A tryptophan in a loop is the most distinctive residue of this site on a DUF1508 domain-containing protein from Cyanobacteriota. Most of the remaining site is helical and rich in leucine and valine, with some polar and charged residues among them.

Target sequence: MHSPNDYWGFRVTCVLGEGGWHWRVSQGSGASTTSAEIYDHPDLAIEAGQRWIVATTLHNSLNRCLSELLMRNVLHHQEYKNLMRSVAASGA

The starting design is a helical minibinder of 64 residues: FNVVKIFFKILDLLKSFFLSKGIDKKKVEKSVKNKKELIKKRAKEKNLEGLADIIVDLFKEMLN

Every structure and every change in binding described here comes from computation, and none has been measured. Each variant is made from the parent sequence, meaning the best design so far, and compared with it. Substitutions are always in the binder.

## Variant 1

Problem. Can L63N be regarded as beneficial for engagement of the target?

Solution. No, it is predicted to be detrimental. Binder L63, in helix 3, grazes target L69, V74 and L75. With asparagine the binder has no reliable placement, so its contacts are unknown, but a polar amide plausibly suits this greasy patch poorly. The parent sequence stays.

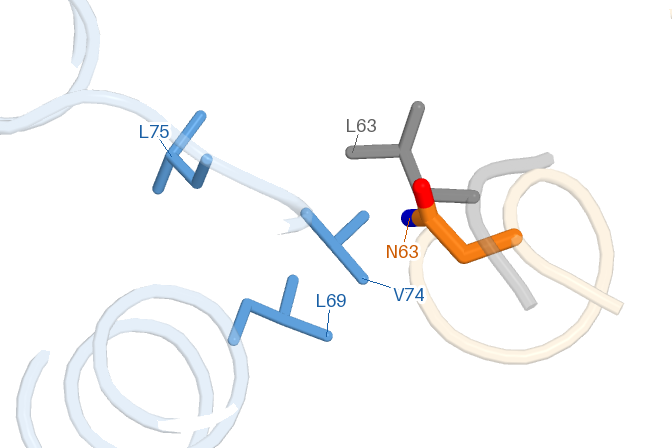
L63N, with the old side chain in gray, the new one in orange, and target L69, V74 and L75 in blue. Each close-up shows one of several predicted models, with close polar atoms joined by dashes; only those that persist from model to model count as bonds in the text.

## Variant 2

Problem. Would the L48Y variant bind the target more weakly than the parent sequence, or more strongly?

Solution. More weakly, by prediction. Binder L48, in helix 3, nestles against target W8, I53, V54 and T57. The variant's binding mode is uncertain, though tyrosine may be too bulky for that space. Leucine is retained.

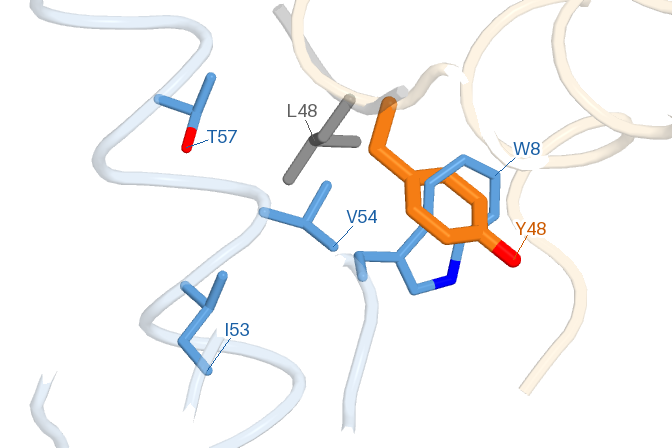
L48Y, overlaid on the parent's pose, with target W8, I53, V54 and T57.

## Variant 3

Problem. Would V3F leave the binder binding any differently from the parent sequence?

Solution. Yes, it is expected to bind more weakly. Binder V3, in helix 1, rests against target W8. No dependable complex emerges with phenylalanine, whose large ring may crowd the tryptophan. The substitution is dropped.

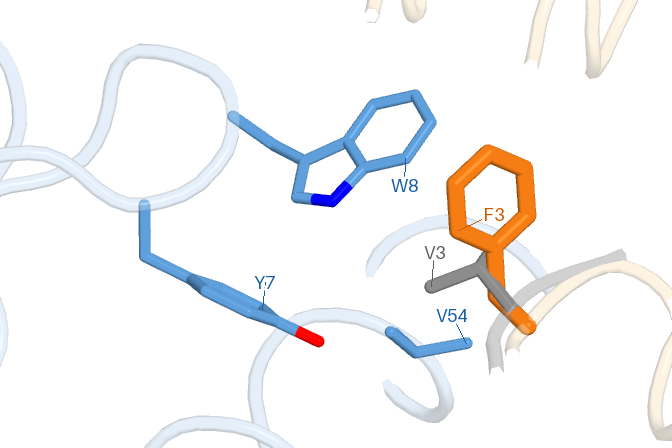
V3F, overlaid on the parent's pose, with target Y7, W8 and V54.

## Variant 4

Problem. Should we expect K46L to leave binding intact, or change it?

Solution. The prediction is a change for the worse. Binder K46 lies in a loop and only brushes target W8. The leucine variant cannot be placed with confidence, so contacts do not explain the loss. Lysine stays.

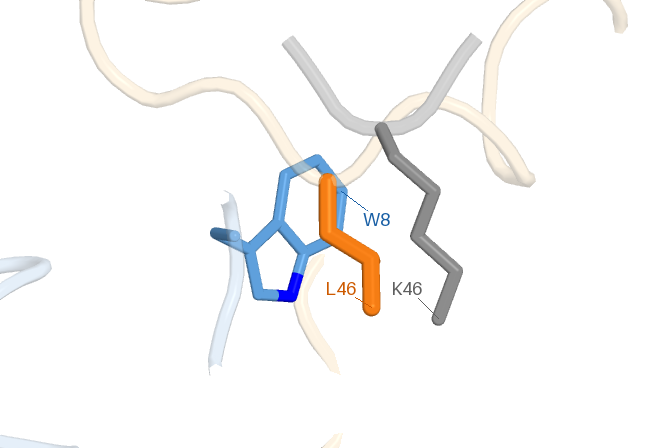
K46L, overlaid on the parent's pose, with target W8.

## Variant 5

Problem. Suppose L63K were present. Would this become a poorer binder?

Solution. Yes, a poorer one, as modelled. Leucine's light contact with target L69, V74 and L75 gives way to an uncertain pose. Those side chains offer no partner for a positive charge, which probably counts against lysine. The parent sequence stands.

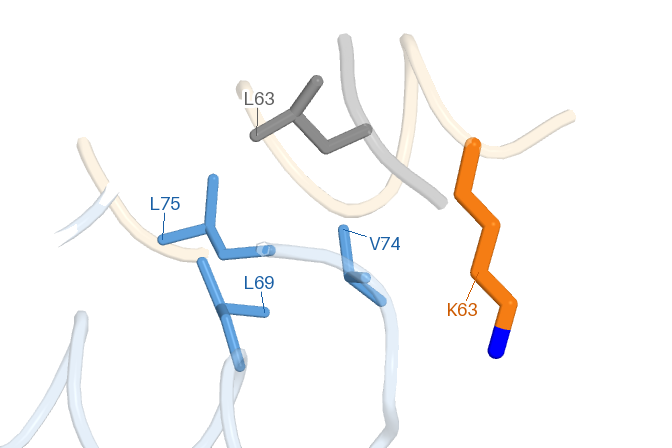
L63K beside target L69, V74 and L75.

## Variant 6

Problem. Can L63Q be regarded as beneficial for engagement of the target?

Solution. No, the computed effect is detrimental. Glutamine reaches farther than asparagine, yet it too yields no trustworthy pose. The polar replacements together suggest that even glancing contact with target L69, V74 and L75 calls for a nonpolar residue. Binder L63 remains.

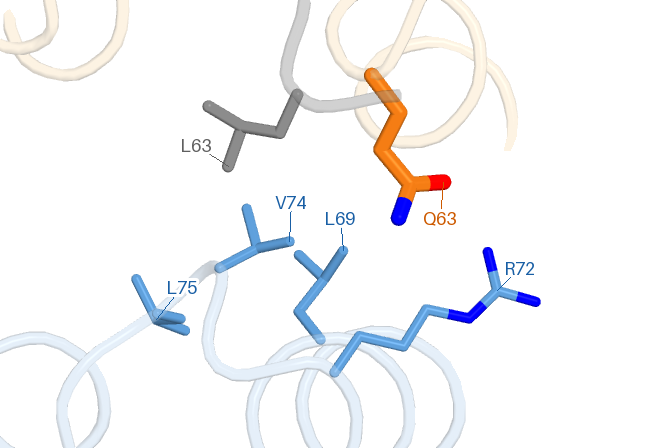
L63Q beside target L69, R72, V74 and L75.

## Variant 7

Problem. Would the K21R variant bind more weakly than the parent sequence, or more strongly?

Solution. More strongly, by prediction. Binder K21, in helix 1, lies against target E79 and forms a salt bridge with it. Arginine preserves this and adds a hydrogen bond to the backbone of target V74. Its broad guanidinium group can serve several partners at once, which likely explains the gain. K21R joins the parent sequence.

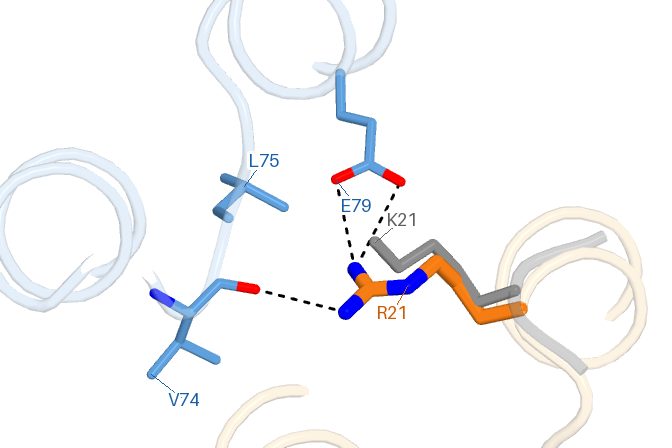
K21R with target V74, L75 and E79.

## Variant 8

Problem. Would V3P leave the binder binding any differently from the parent sequence?

Solution. Yes, it is predicted to bind far more strongly. Proline keeps valine's contact with target W8 and also reaches target V54. Elsewhere, binder F1 gains a backbone hydrogen bond to target Y7 and contact with target Q50, while binder K46 settles against target W8.

Proline is often comfortable at the start of a helix. Its compact, rigid ring may steady the binder's N-terminus against the target loop without the bulk of phenylalanine. V3P is carried forward.

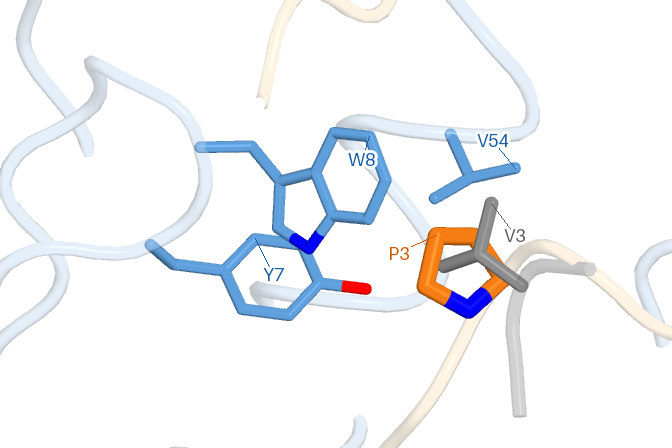
V3P with target Y7, W8 and V54.

## Variant 9

Problem. Should we expect L48V with N64F to leave binding intact, or change it?

Solution. Predicted binding changes greatly for the worse. In the parent, binder L48 meets target W8, V54 and T57, and the binder's terminal N64 skims target R72. The variant has no reliable pose. Valine may be too short to replace leucine, or phenylalanine may suit the chain end poorly, but their effects cannot be separated. Neither is kept.

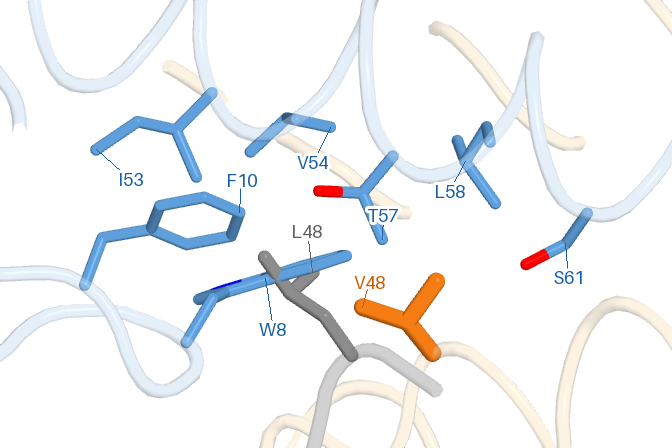
L48V with nearby target residues, including W8, F10, V54 and T57.

## Variant 10

Problem. Suppose L14F were present. Would this become a poorer binder?

Solution. No, it is modelled as about as good as before. Binder L14, in helix 1, only just reaches target L83, whereas phenylalanine presses against target L62, L83 and V87. However, binder I10 loses target V87, and binder F59 loses target L62 and C65. The larger ring seems to gain contact at its neighbors' expense. Leucine stays.

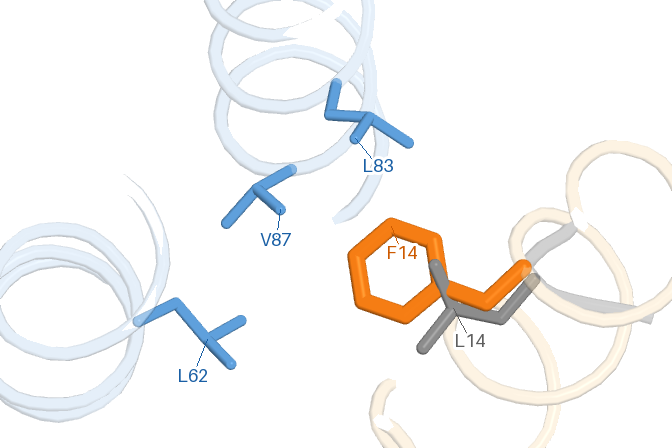
L14F with target L62, L83 and V87.

## Variant 11

Problem. Can F7V with F59L be regarded as beneficial for engagement of the target?

Solution. Yes, the pair is predicted to be beneficial. In binder helix 1, V7 keeps phenylalanine's contact with target L58. In binder helix 3, F59 touches target L62, C65, L66, L69 and L83, of which leucine retains only C65 and L66.

The surroundings shift too. Binder V4 and A43 gain target W8 as binder L48 loses its packing there, binder I10 trades target L58 for L62, and binder F1 stops leaning on target Y7. Smaller side chains may let the helices seat better, though neither substitution can be credited alone. Both enter the parent sequence.

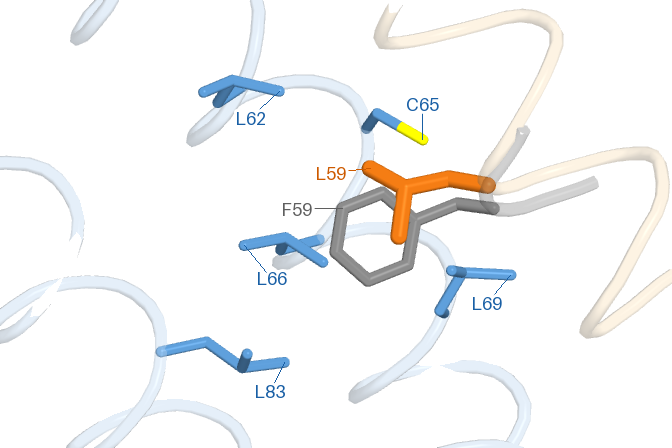
F59L with target L62, C65, L66, L69 and L83.

## Variant 12

Problem. Would the variant with L13S and K46F bind more weakly than the parent sequence, or more strongly?

Solution. Much more weakly, by prediction. Binder L13, in helix 1, rests on target S86, while serine merely grazes target S86 and S90. Binder K46 lies against target W8, while phenylalanine finds no steady contact. Binder V4 also loses target W8, and binder K60 loses target C65. Packing thins at both edited positions, so either substitution could be responsible. Both are discarded.

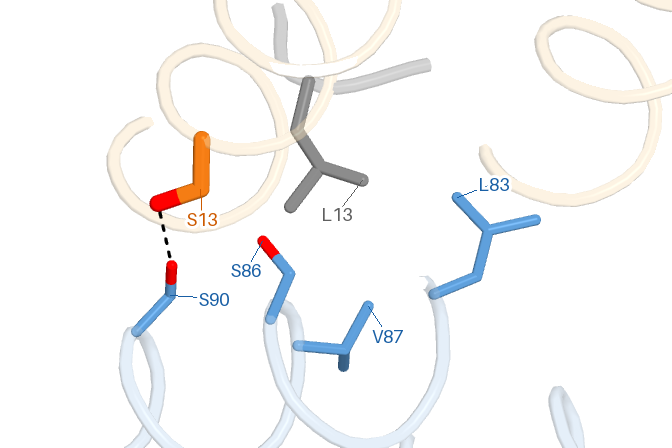
L13S with target L83, S86, V87 and S90.

## Variant 13

Problem. Would N2L leave the binder binding any differently from the parent sequence?

Solution. Yes, it is expected to bind far more weakly. Binder N2, in the N-terminal loop, brushes target W8, and leucine instead brushes target Y7 and R51. Although binder L48 regains packing with target W8, binder F1 loses its backbone hydrogen bond to target Y7 and its contact with target Q50 and R51. Asparagine often caps the start of a helix, so its role may be to position its neighbor. It stays.

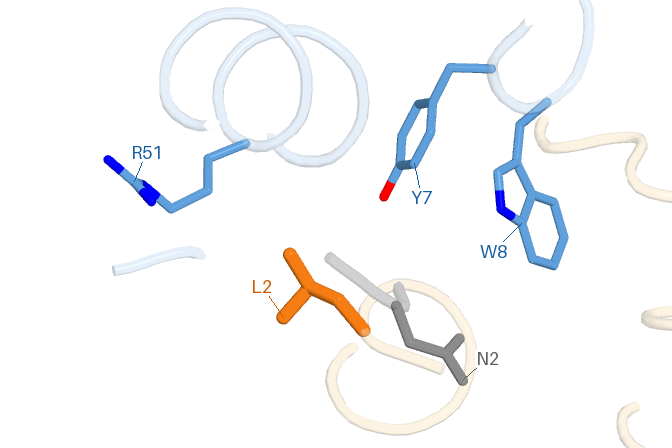
N2L with target Y7, W8 and R51.

## Variant 14

Problem. Should we expect L63M to leave binding intact, or change it?

Solution. It leaves predicted binding intact. Binder L63 now sits against target L69, and methionine touches both target L69 and V74. Binder R21 gains packing with target E79, while binder K60 loses target C65. Tolerance of methionine supports the idea that this position mainly needs hydrophobic character. The parent sequence is unchanged.

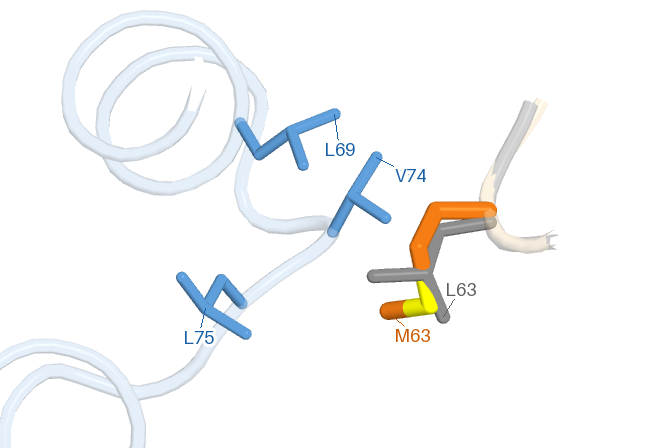
L63M beside target L69, V74 and L75.

## Variant 15

Problem. Suppose I10F were present. Would this become a poorer binder?

Solution. Yes, a far poorer one, as computed. Binder I10, in helix 1, contacts target L62 and V87, and phenylalanine adds target S86. Binder K9 gains packing with target S90, as does binder L48 with target W8 and I53.

Yet binder L48 loses its backbone-to-backbone hydrogen bond with target W8 and its contact with target F10, and binder A43 parts from target W8. The ring may shift the binder enough to spoil its fit along the target loop. Isoleucine is retained.

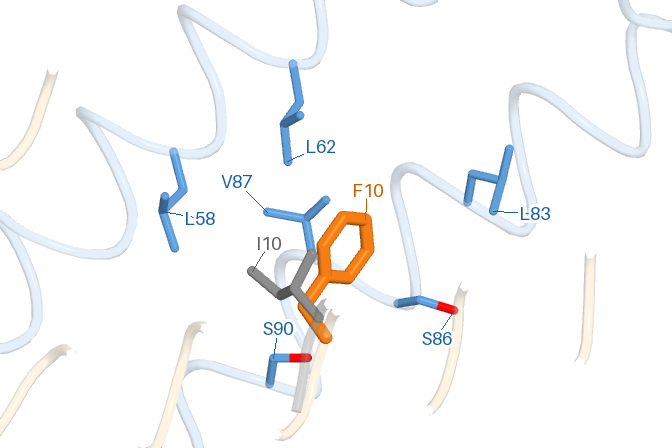
I10F with nearby target residues, including L62, S86 and V87.

## Variant 16

Problem. Can L48I be regarded as beneficial for engagement of the target?

Solution. No, it is predicted to be inconsequential. Isoleucine preserves the backbone hydrogen bond with target W8 and the contacts with target F10 and T57, exchanging packing against target V54 for W8. An aliphatic side chain of the same size apparently serves equally well. Leucine remains.

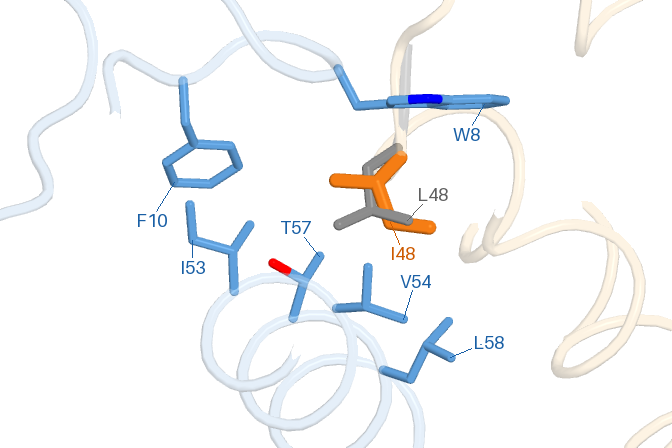
L48I with nearby target residues, including W8, F10, V54 and T57.

## Variant 17

Problem. Would the F1Q variant bind more weakly than the parent sequence, or more strongly?

Solution. Probably neither, as the predictions are roughly equal. Glutamine gives up the terminal phenylalanine's contacts with target Q50, R51 and V54 but keeps the backbone hydrogen bond to target Y7. Binder K46 also gains a backbone-to-backbone hydrogen bond with target G9. The backbone may matter more than the ring here, or the new bond may compensate. F1Q is not adopted.

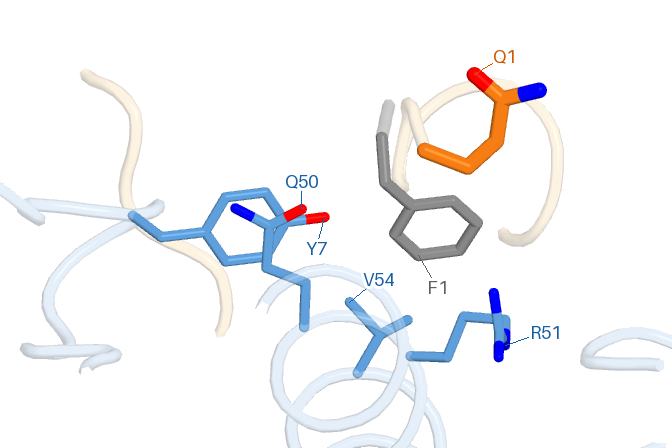
F1Q with target Y7, Q50, R51 and V54.

## What the target wants

The best design is variant 11, which carries V3P, F7V, K21R and F59L and is predicted to bind far better than the starting design, with a confidently modelled interface.

Final sequence: FNPVKIVFKILDLLKSFFLSRGIDKKKVEKSVKNKKELIKKRAKEKNLEGLADIIVDLLKEMLN

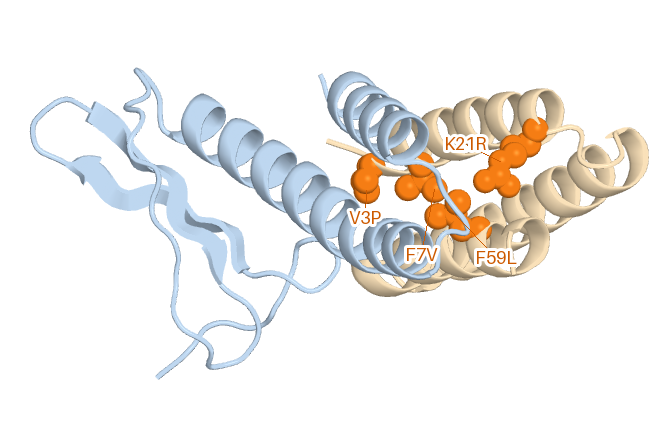
The final complex, with the target in pale blue, the binder in pale orange, and side chains that differ from the start as orange spheres.

The predictions favor a close fit around target W8, supplied by binder P3, V4, A43, K46 and L51, with backbone hydrogen bonds from binder F1 to target Y7 and from binder L48 to target W8. In this part of the binder they prefer proline at position 3, asparagine at 2, lysine at 46, and leucine or isoleucine at 48. Position 1 accepts phenylalanine or glutamine.

Along the target's helices they favor moderately sized nonpolar side chains on the binder: isoleucine at 10, valine at 7 paired with leucine at 59, and leucine or methionine at 63. Arginine at binder position 21 suits target E79 and the nearby backbone of target V74. Binder I6, L13, F17, I55, V56 and K60 also line the interface, though no variant tests them individually.

The predictions disfavor polar residues at binder position 63, leucine at 2 or 46, and aromatic rings at 3, 10 or 48. Added contact appears to be a poor bargain when it costs the backbone hydrogen bonds to the target's tryptophan loop.